Interviewer: The starting design is a 77-residue minibinder against a histidine kinase/HSP90-like ATPase domain-containing protein from Micromonosporaceae.

Target: MPELQTSPPPPEAEELHVWVLDDGTQLRQLRAALHEALTGHPLLAGDSVGDVLERMILVATELATNGIVHGRPPTEVRLLRGRDCFVLDVADHDLRTVPELADTRPTHAGGRGLQLARSFSLEVGWYATSTTKHIWATFPLHSG

Starting design: SLEEKKEFKFLKKYSELDSDFLDSKFSNPDPDLTNEELKDYFLKEFDEIAKEVGISEDLYKEYRKDFIDFLDKVLNN

Co-folded model of the target and the binder:
């Protein structure tokens, strides 16, 4: 099966928000918090704002669900602002597994979140620290 | 494309359904429901969403298998 290519660290970016999830009961709150954070951001505009916002919420939620169900808690979701993009960085504490791209089909068994990130974001990568494994995805500041 | 828009619409609802299931199992469990009854309820909700949105039969079959695997993983841990 093809692996998601490991890449250098995500684009340099300023952390805007961090959410820490201990379990799946916090996913609804995460959606609401992301919606609030993104709708208040001055660089997003119009209908293109809505499309980017919906893509970011979907990708963040699916990556967080993967971390909760298949990874090791806590799951940490970071929203960051780079020079030309937003960055979502989703981490968990499972250092034993490398992110795997499902072959040609989405799977909940660890592939769906990555596949959705590849489908709905500009760029996707992963990295590990001594304690955490991160999947990151970038999104345009507006669609058009 | 229309198919991509349908798939995206479905995926948003599916993602919410995952969250609703986790809430039902862990945040606000009904002590009178068995795991099998909870699974059957959410499979029915999944089928209703797929029918409402009108995703292709191939996508429906693939995502339904994925959802069953998710439910089983959570309920059998």
């Amino acid at each position: 099966m093809p692996e998601l290519q490991t890449s250098p660290p995500p684009p340099e970016a300023e952390e805007l928000h961090v959410w820490v999830l201990d379990d799946g009961t916090q996913l609804r709150q995460l959606r609401a918090a992301l919606h609030e954070a993104l709708t208040g951001h001055p660089l997003l505009a119009g209908d293109s704002v809505g499309d980017v916002l919906e893509r970011m919420i979907l990708v963040a939620t699916e990556l967080a669900t993967n971390g909760i169900v298949h990874g090791r808690p806590p799951t940490e979701v970071r929203l960051l602002r780079g020079r030309d993009c937003f960055v979502l960085d989703v981490a968990d504490h499972d250092l034993r597994t490398v992110p795997e791209l499902a072959d040609t089909r989405p799977t909940h068994a660890g592939g769906r979140g990555l596949q959705l990130a590849r489908s709905f974001s500009l760029e996707v990568g992963w990295y590990a620290t001594s304690t955490t494994k991160h999947i990151w995805a970038t999104f345009p500041l507006h669609s058009g | 494309s229309l198919e991509e828009k349908k798939e995206f619409k479905f995926l948003k609802k599916y993602s919410e359904l995952d969250s609703d299931f986790l809430d039902s199992k862990f945040s606000n469990p009904d002590p009178d429901l068995t795991n099998e009854e909870l699974k059957d309820y959410f499979l029915k909700e999944f089928d209703e969403i797929a029918k409402e949105v009108g995703i292709s039969e191939d996508l429906y079959k693939e995502y339904r298998k994925d959802f069953i695997d998710f439910l089983d993983k959570v309920l059998n841990n």

How does it sit?

Designer: Every structure and binding outcome here is predicted, not measured. On the binder's first helix, F8 and L11 rest against target L58 and F120, S15 and S19 hydrogen-bond to target R31, and D20 and D23 pair with target R28. Its third helix lies along target V69, H70 and R105 to H108, and also reaches target R112.

Interviewer: Gain, loss or no change from E62L in the binder?

Designer: Essentially no change is predicted. On the third helix, leucine keeps the glutamate's contact with target R105 and adds target T107, while binder S15 loses a hydrogen bond to target R31. These may offset each other. The starting design stays.

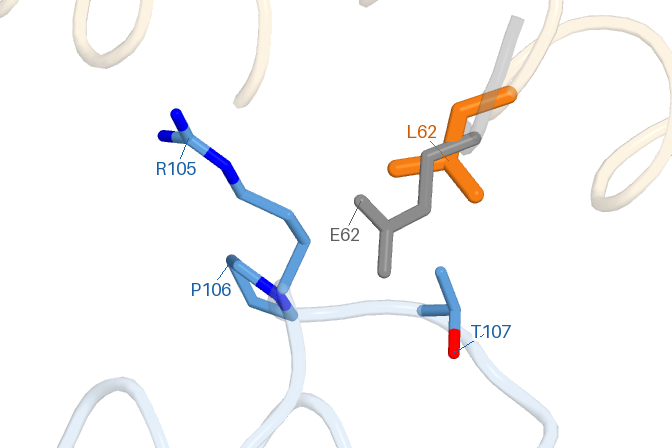
Binder E62L beside target R105, P106 and T107, with the old side chain gray, the new one orange and target residues blue. Dashes in these pictures mark polar contacts in a single prediction; the text counts only contacts that most of the models share.

Interviewer: Is the mutant with F8K and E62K a stronger binder than the start?

Designer: No, it is predicted to be far weaker. Binder F8 lay against target E54, R55, L58 and F120, and binder E62 against target R105. The mutant cannot be placed reliably. A charge beside leucine and phenylalanine could be costly, but neither replacement is isolated.

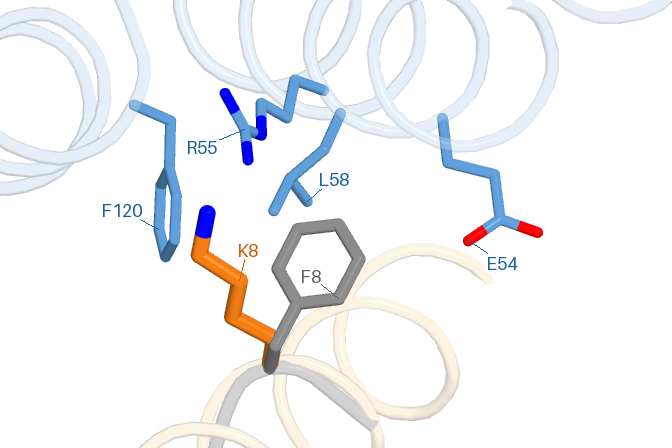
F8K laid onto the earlier design's pose, with target E54, R55, L58 and F120.

Interviewer: If the S19F mutant were built, would it beat the best design so far?

Designer: Probably not; it is expected to fall short. Serine's hydrogen bond to target R31 gives way to a ring against target R28, R31 and T61. Meanwhile binder F8 loses target E54, R55 and L58, suggesting that the added bulk shifts the first helix.

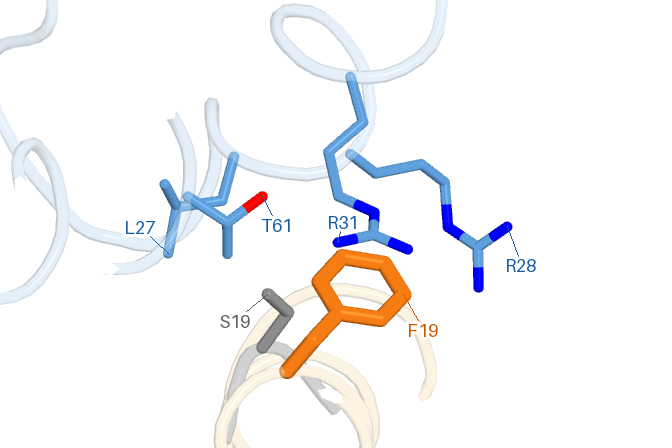
S19F with target L27, R28, R31 and T61.

Interviewer: Does D18Y make the binder stick better?

Designer: No, predicted binding is far worse. This first-helix aspartate sat near the like charge of target E62, but hydrogen-bonded to target H108 and paired with target R112. The mutant has no dependable pose, so poor room for the ring is only a guess.

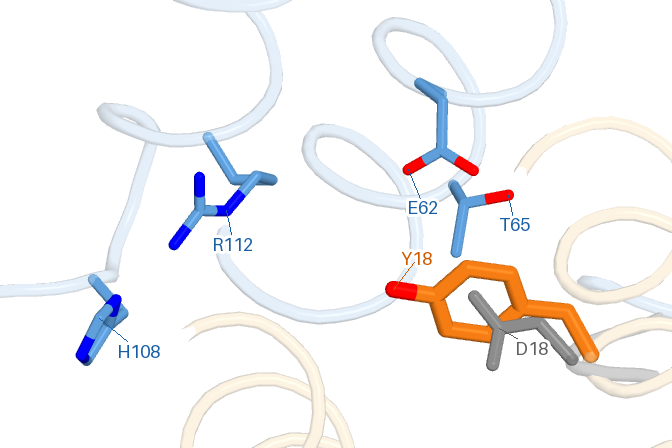
D18Y with target E62, T65, H108 and R112.

Interviewer: Is binding impaired by S19D with E62K?

Designer: Yes, in the prediction. D19 turns the hydrogen bond with target R31 into a salt bridge, but K62 leaves target R105 and only grazes target Q115. Binder S27 also loses target T25, and binder D66 loses target H108. Those losses may outweigh the new pairing.

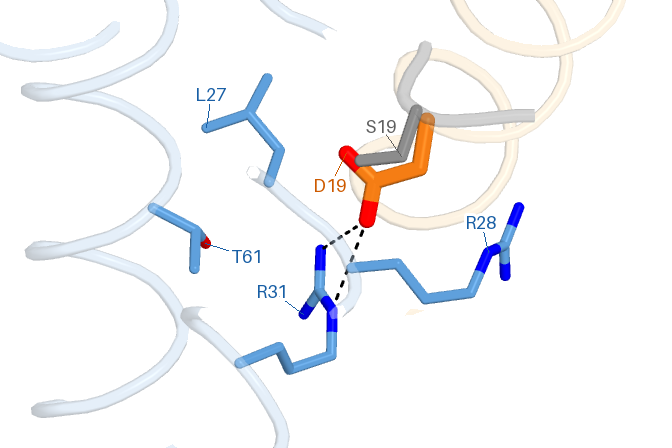
S19D with target L27, R28, R31 and T61.

Interviewer: Do Y14D and S15F render the binder less effective?

Designer: Yes, far less effective, as modelled. Binder Y14 leaned on target R112 and hydrogen-bonded to it, while S15 bonded to target R31 and E62. No trustworthy pose emerges. Phenylalanine cannot make serine's side-chain bonds, though losing the tyrosine could matter too.

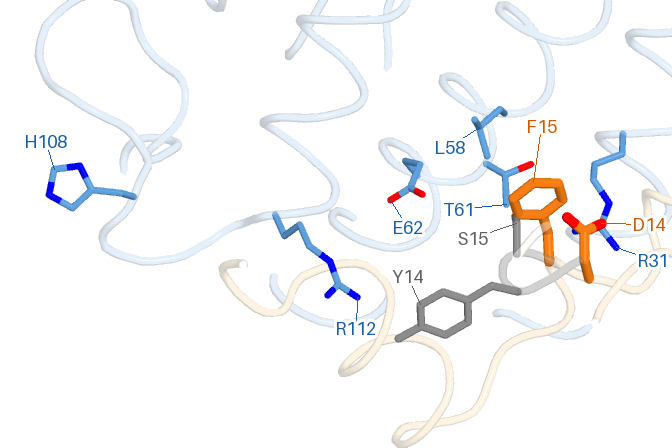
S15F and Y14D with target R31, L58, T61, E62, H108 and R112.

Interviewer: Gain, loss or no change from F8Y with D18Q?

Designer: A large predicted loss. F8Y brings a hydroxyl toward the nonpolar patch at target L58 and F120, and D18Q removes the charge that paired with target R112. Either could hurt, but the placement is too uncertain to tell.

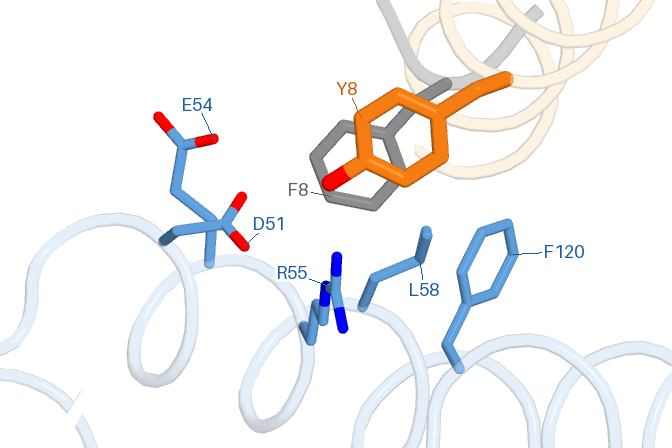
F8Y with target D51, E54, R55, L58 and F120.

Interviewer: Is the F70M mutant a stronger binder than the best design so far?

Designer: Yes, it is predicted to be stronger. On the third helix, phenylalanine touched target V69 and H108; methionine keeps only V69. Binder S15 now settles against target E62, and binder Y63 against target R112, although binder Y14 and D66 lose hydrogen bonds. Perhaps the flexible side chain lets the helices seat better. F70M is carried forward.

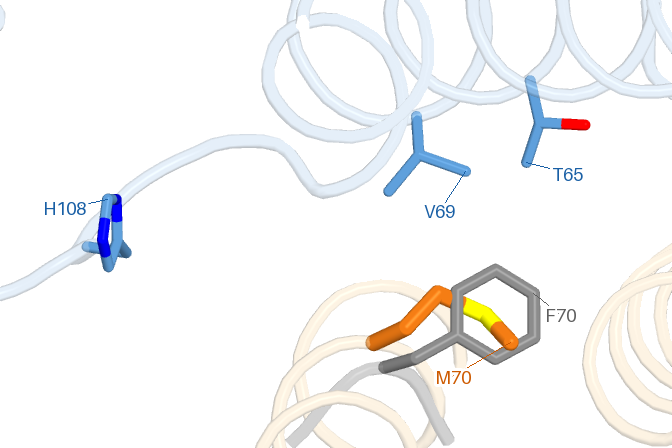
F70M with target T65, V69 and H108.

Interviewer: Would a mutant adding F8A and S19E beat that design?

Designer: Probably not; it is expected to fall far short. Alanine removes the ring that covered target L58 and F120, and glutamate puts a longer, charged chain where serine bonded to target R31. Without a reliable pose, the cause stays open.

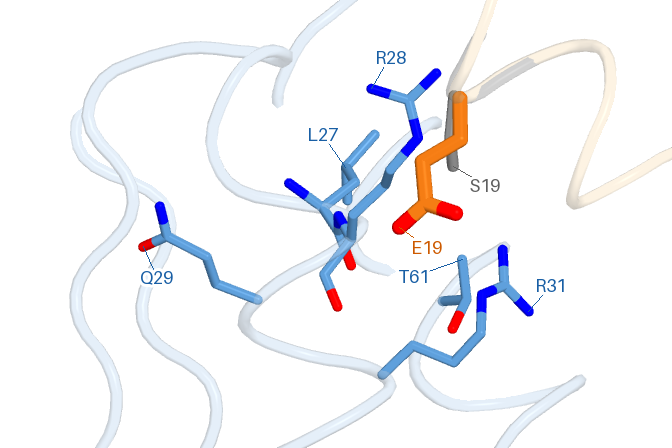
S19E laid onto the earlier design's pose, with target L27, R28, Q29, R31 and T61.

Interviewer: Do L11F, D18Q, D20E and Y63K together improve the binder's hold?

Designer: No, computed binding is worse. F11 meets target L58, L116 and F120, just as leucine did. Q18 removes the like charge near target E62 but makes little contact. E20 loses the salt bridge to target R28, K63 gives up tyrosine's contact with target R112, and binder S15 lets go of target E62. Any of these losses might contribute.

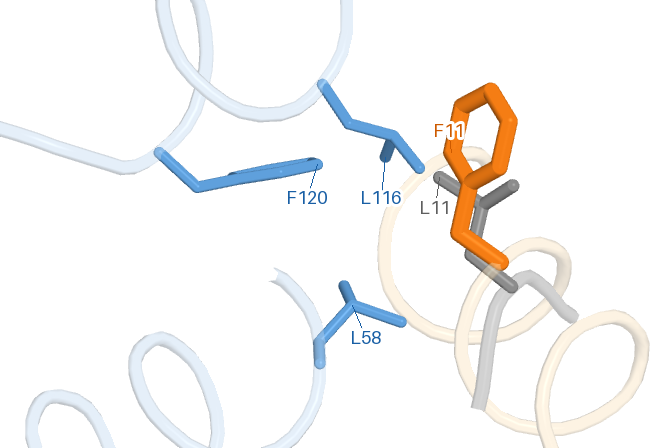
L11F with target L58, L116 and F120.

Interviewer: Is binding impaired by S19Q?

Designer: Yes, it is predicted to suffer. Glutamine rests against target L27 in place of serine's bond to target R31. Binder E16 gains a salt bridge to that arginine, but binder S15 fits less closely against target E62. As with phenylalanine, a larger residue seems to suit this spot less well.

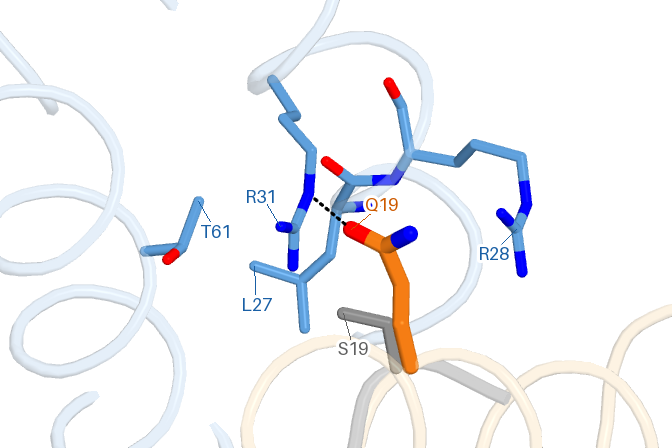
S19Q with target L27, R28, R31 and T61.

Interviewer: Do D18K and D23E make the binder less effective?

Designer: No, more effective, by prediction. Binder D18 faced another negative charge in target E62, and lysine forms a salt bridge there. E23 keeps the aspartate's pairing with target R28, and the binder's own E62 gains contact with target R112. Turning repulsion into attraction is a plausible reason, though the replacements are not separated. Both are kept.

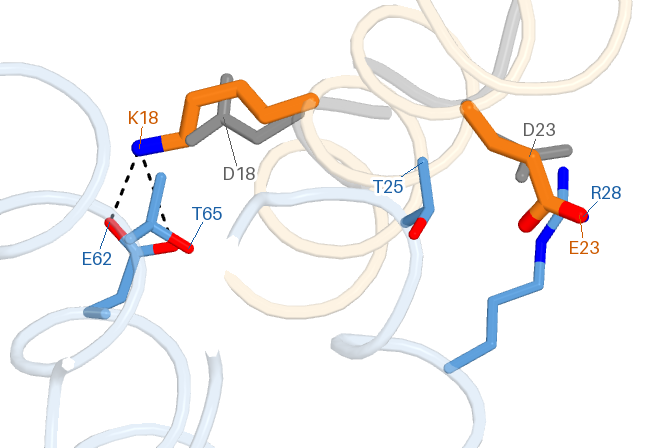
D23E and D18K with target T25, R28, E62 and T65.

Interviewer: Gain, loss or no change from S27K, Y60K, Y63W and K73I?

Designer: A predicted gain. Where Y63 had come to merely brush target R112, tryptophan lies against target R112 and L116. I73 keeps target V69 and drops target H70. K27 touches target T25 as serine did, and position 60 has no lasting target contact either way. Better nonpolar packing may explain it, but the credit belongs to the group, and all four go forward.

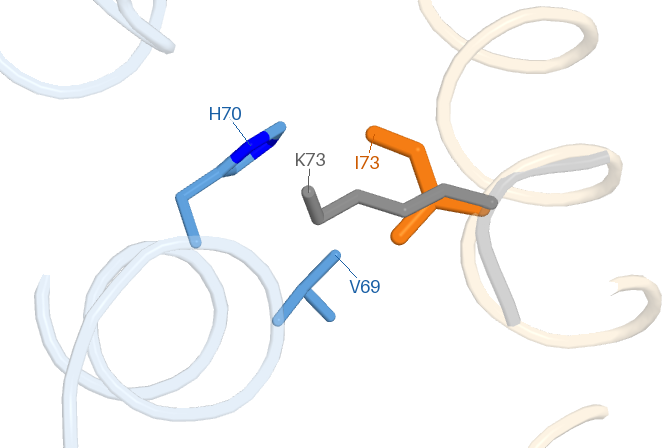
K73I with target V69 and H70.

Interviewer: Is the mutant with F8L, F26I, I73V and V74L stronger than the best design so far?

Designer: No, it is modelled as weaker. L8 keeps target R55 and F120 but loses E54 and L58, and the shorter V73 only skims target V69. L74 still meets that valine, and I26 sits closer to target D23 and T25. New contacts appear elsewhere too, but apparently do not make up for the thinner packing.

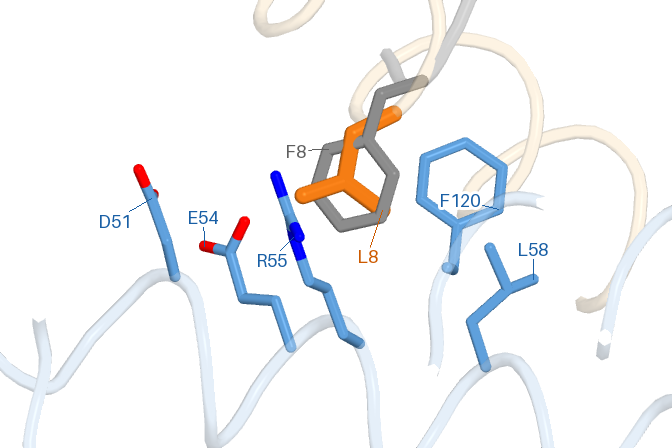
F8L with target D51, E54, R55, L58 and F120.

Interviewer: Assuming S15Y were built, would it outdo the best design so far?

Designer: Probably not; its predicted binding is far worse. Serine hydrogen-bonded to target R31, T61 and E62. Tyrosine keeps a bond only to E62, while pressing against it and target L58, T61 and L116. Binder E7 and E16 find new partners in target R112 and R28, which suggests that the ring displaces the helix.

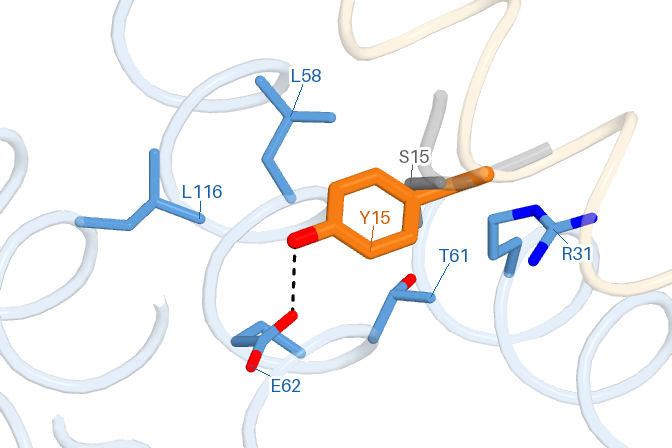
S15Y with target R31, L58, T61, E62 and L116.

Interviewer: Does the binder stick better with F8E, K12R, E16A and W63E?

Designer: No, it is predicted to bind far worse. E8 and E63 form salt bridges with target R55 and R112, but lose the rings' contacts with target L58 and L116. R12 drops lysine's bridge to target E54, and position 16 stays at the fringe of target R31. New charge pairs seem a poor substitute for aromatic packing here.

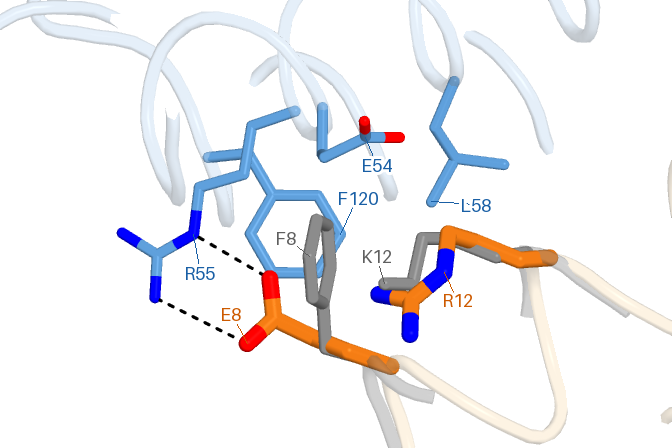
F8E and K12R with target E54, R55, L58 and F120.

Interviewer: Is binding impaired by S19Y, F26Y, M70L and V74I?

Designer: Yes, as computed. Y19 trades serine's bond to target R31 for one to target T61 and lies across target L27, R28 and R31, while binder S15 loses bonds to R31 and T61. L70 keeps target V69, I74 nearly loses it, and position 26 still scarcely reaches target T25. Crowding near S15 is a possible cause.

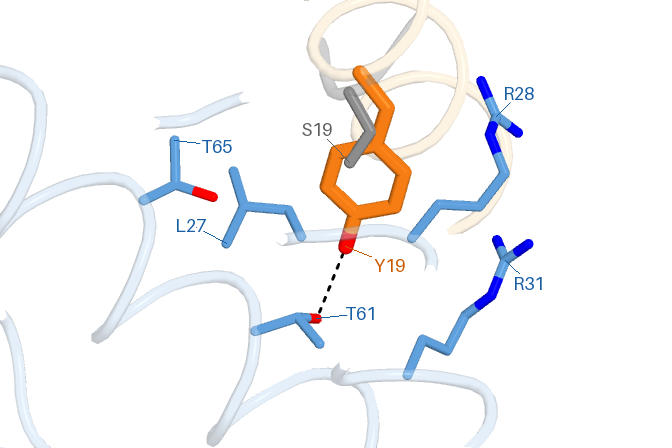
S19Y with target L27, R28, R31, T61 and T65.

Interviewer: Which design comes out best overall?

Designer: The one carrying D18K, D23E, S27K, Y60K, Y63W, F70M and K73I. It is predicted to bind far better than the start, with a confidently modelled interface.

Final design: SLEEKKEFKFLKKYSELKSDFLESKFKNPDPDLTNEELKDYFLKEFDEIAKEVGISEDLKKEWRKDFIDMLDIVLNN

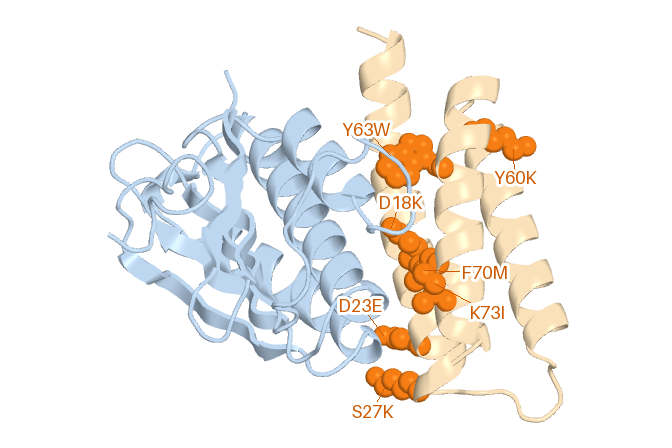
The final complex, target pale blue and binder pale orange, with side chains that differ from the start as orange spheres.

Interviewer: What does this target want from a binder?

Designer: On the first helix, the predictions favor nonpolar F8 and L11 over target L58 and F120, and small, hydrogen-bonding serines at 15 and 19 beside target R31. Around them they favor complementary charges: K12 and K18 for target E54 and E62, and acids at 20 and 23 for target R28. On the third helix, they favor a broad ring at 63 against target R112 and L116, with M70, I73 and V74 around target V69. Of the retained replacements, only F70M is supported on its own.

They disfavor bulky residues at binder positions 15 and 19, even when these add contacts, and tyrosine at 18. Every mutant that replaces F8 also has weaker predicted binding, though always alongside other replacements, so keeping that phenylalanine is the cautious choice.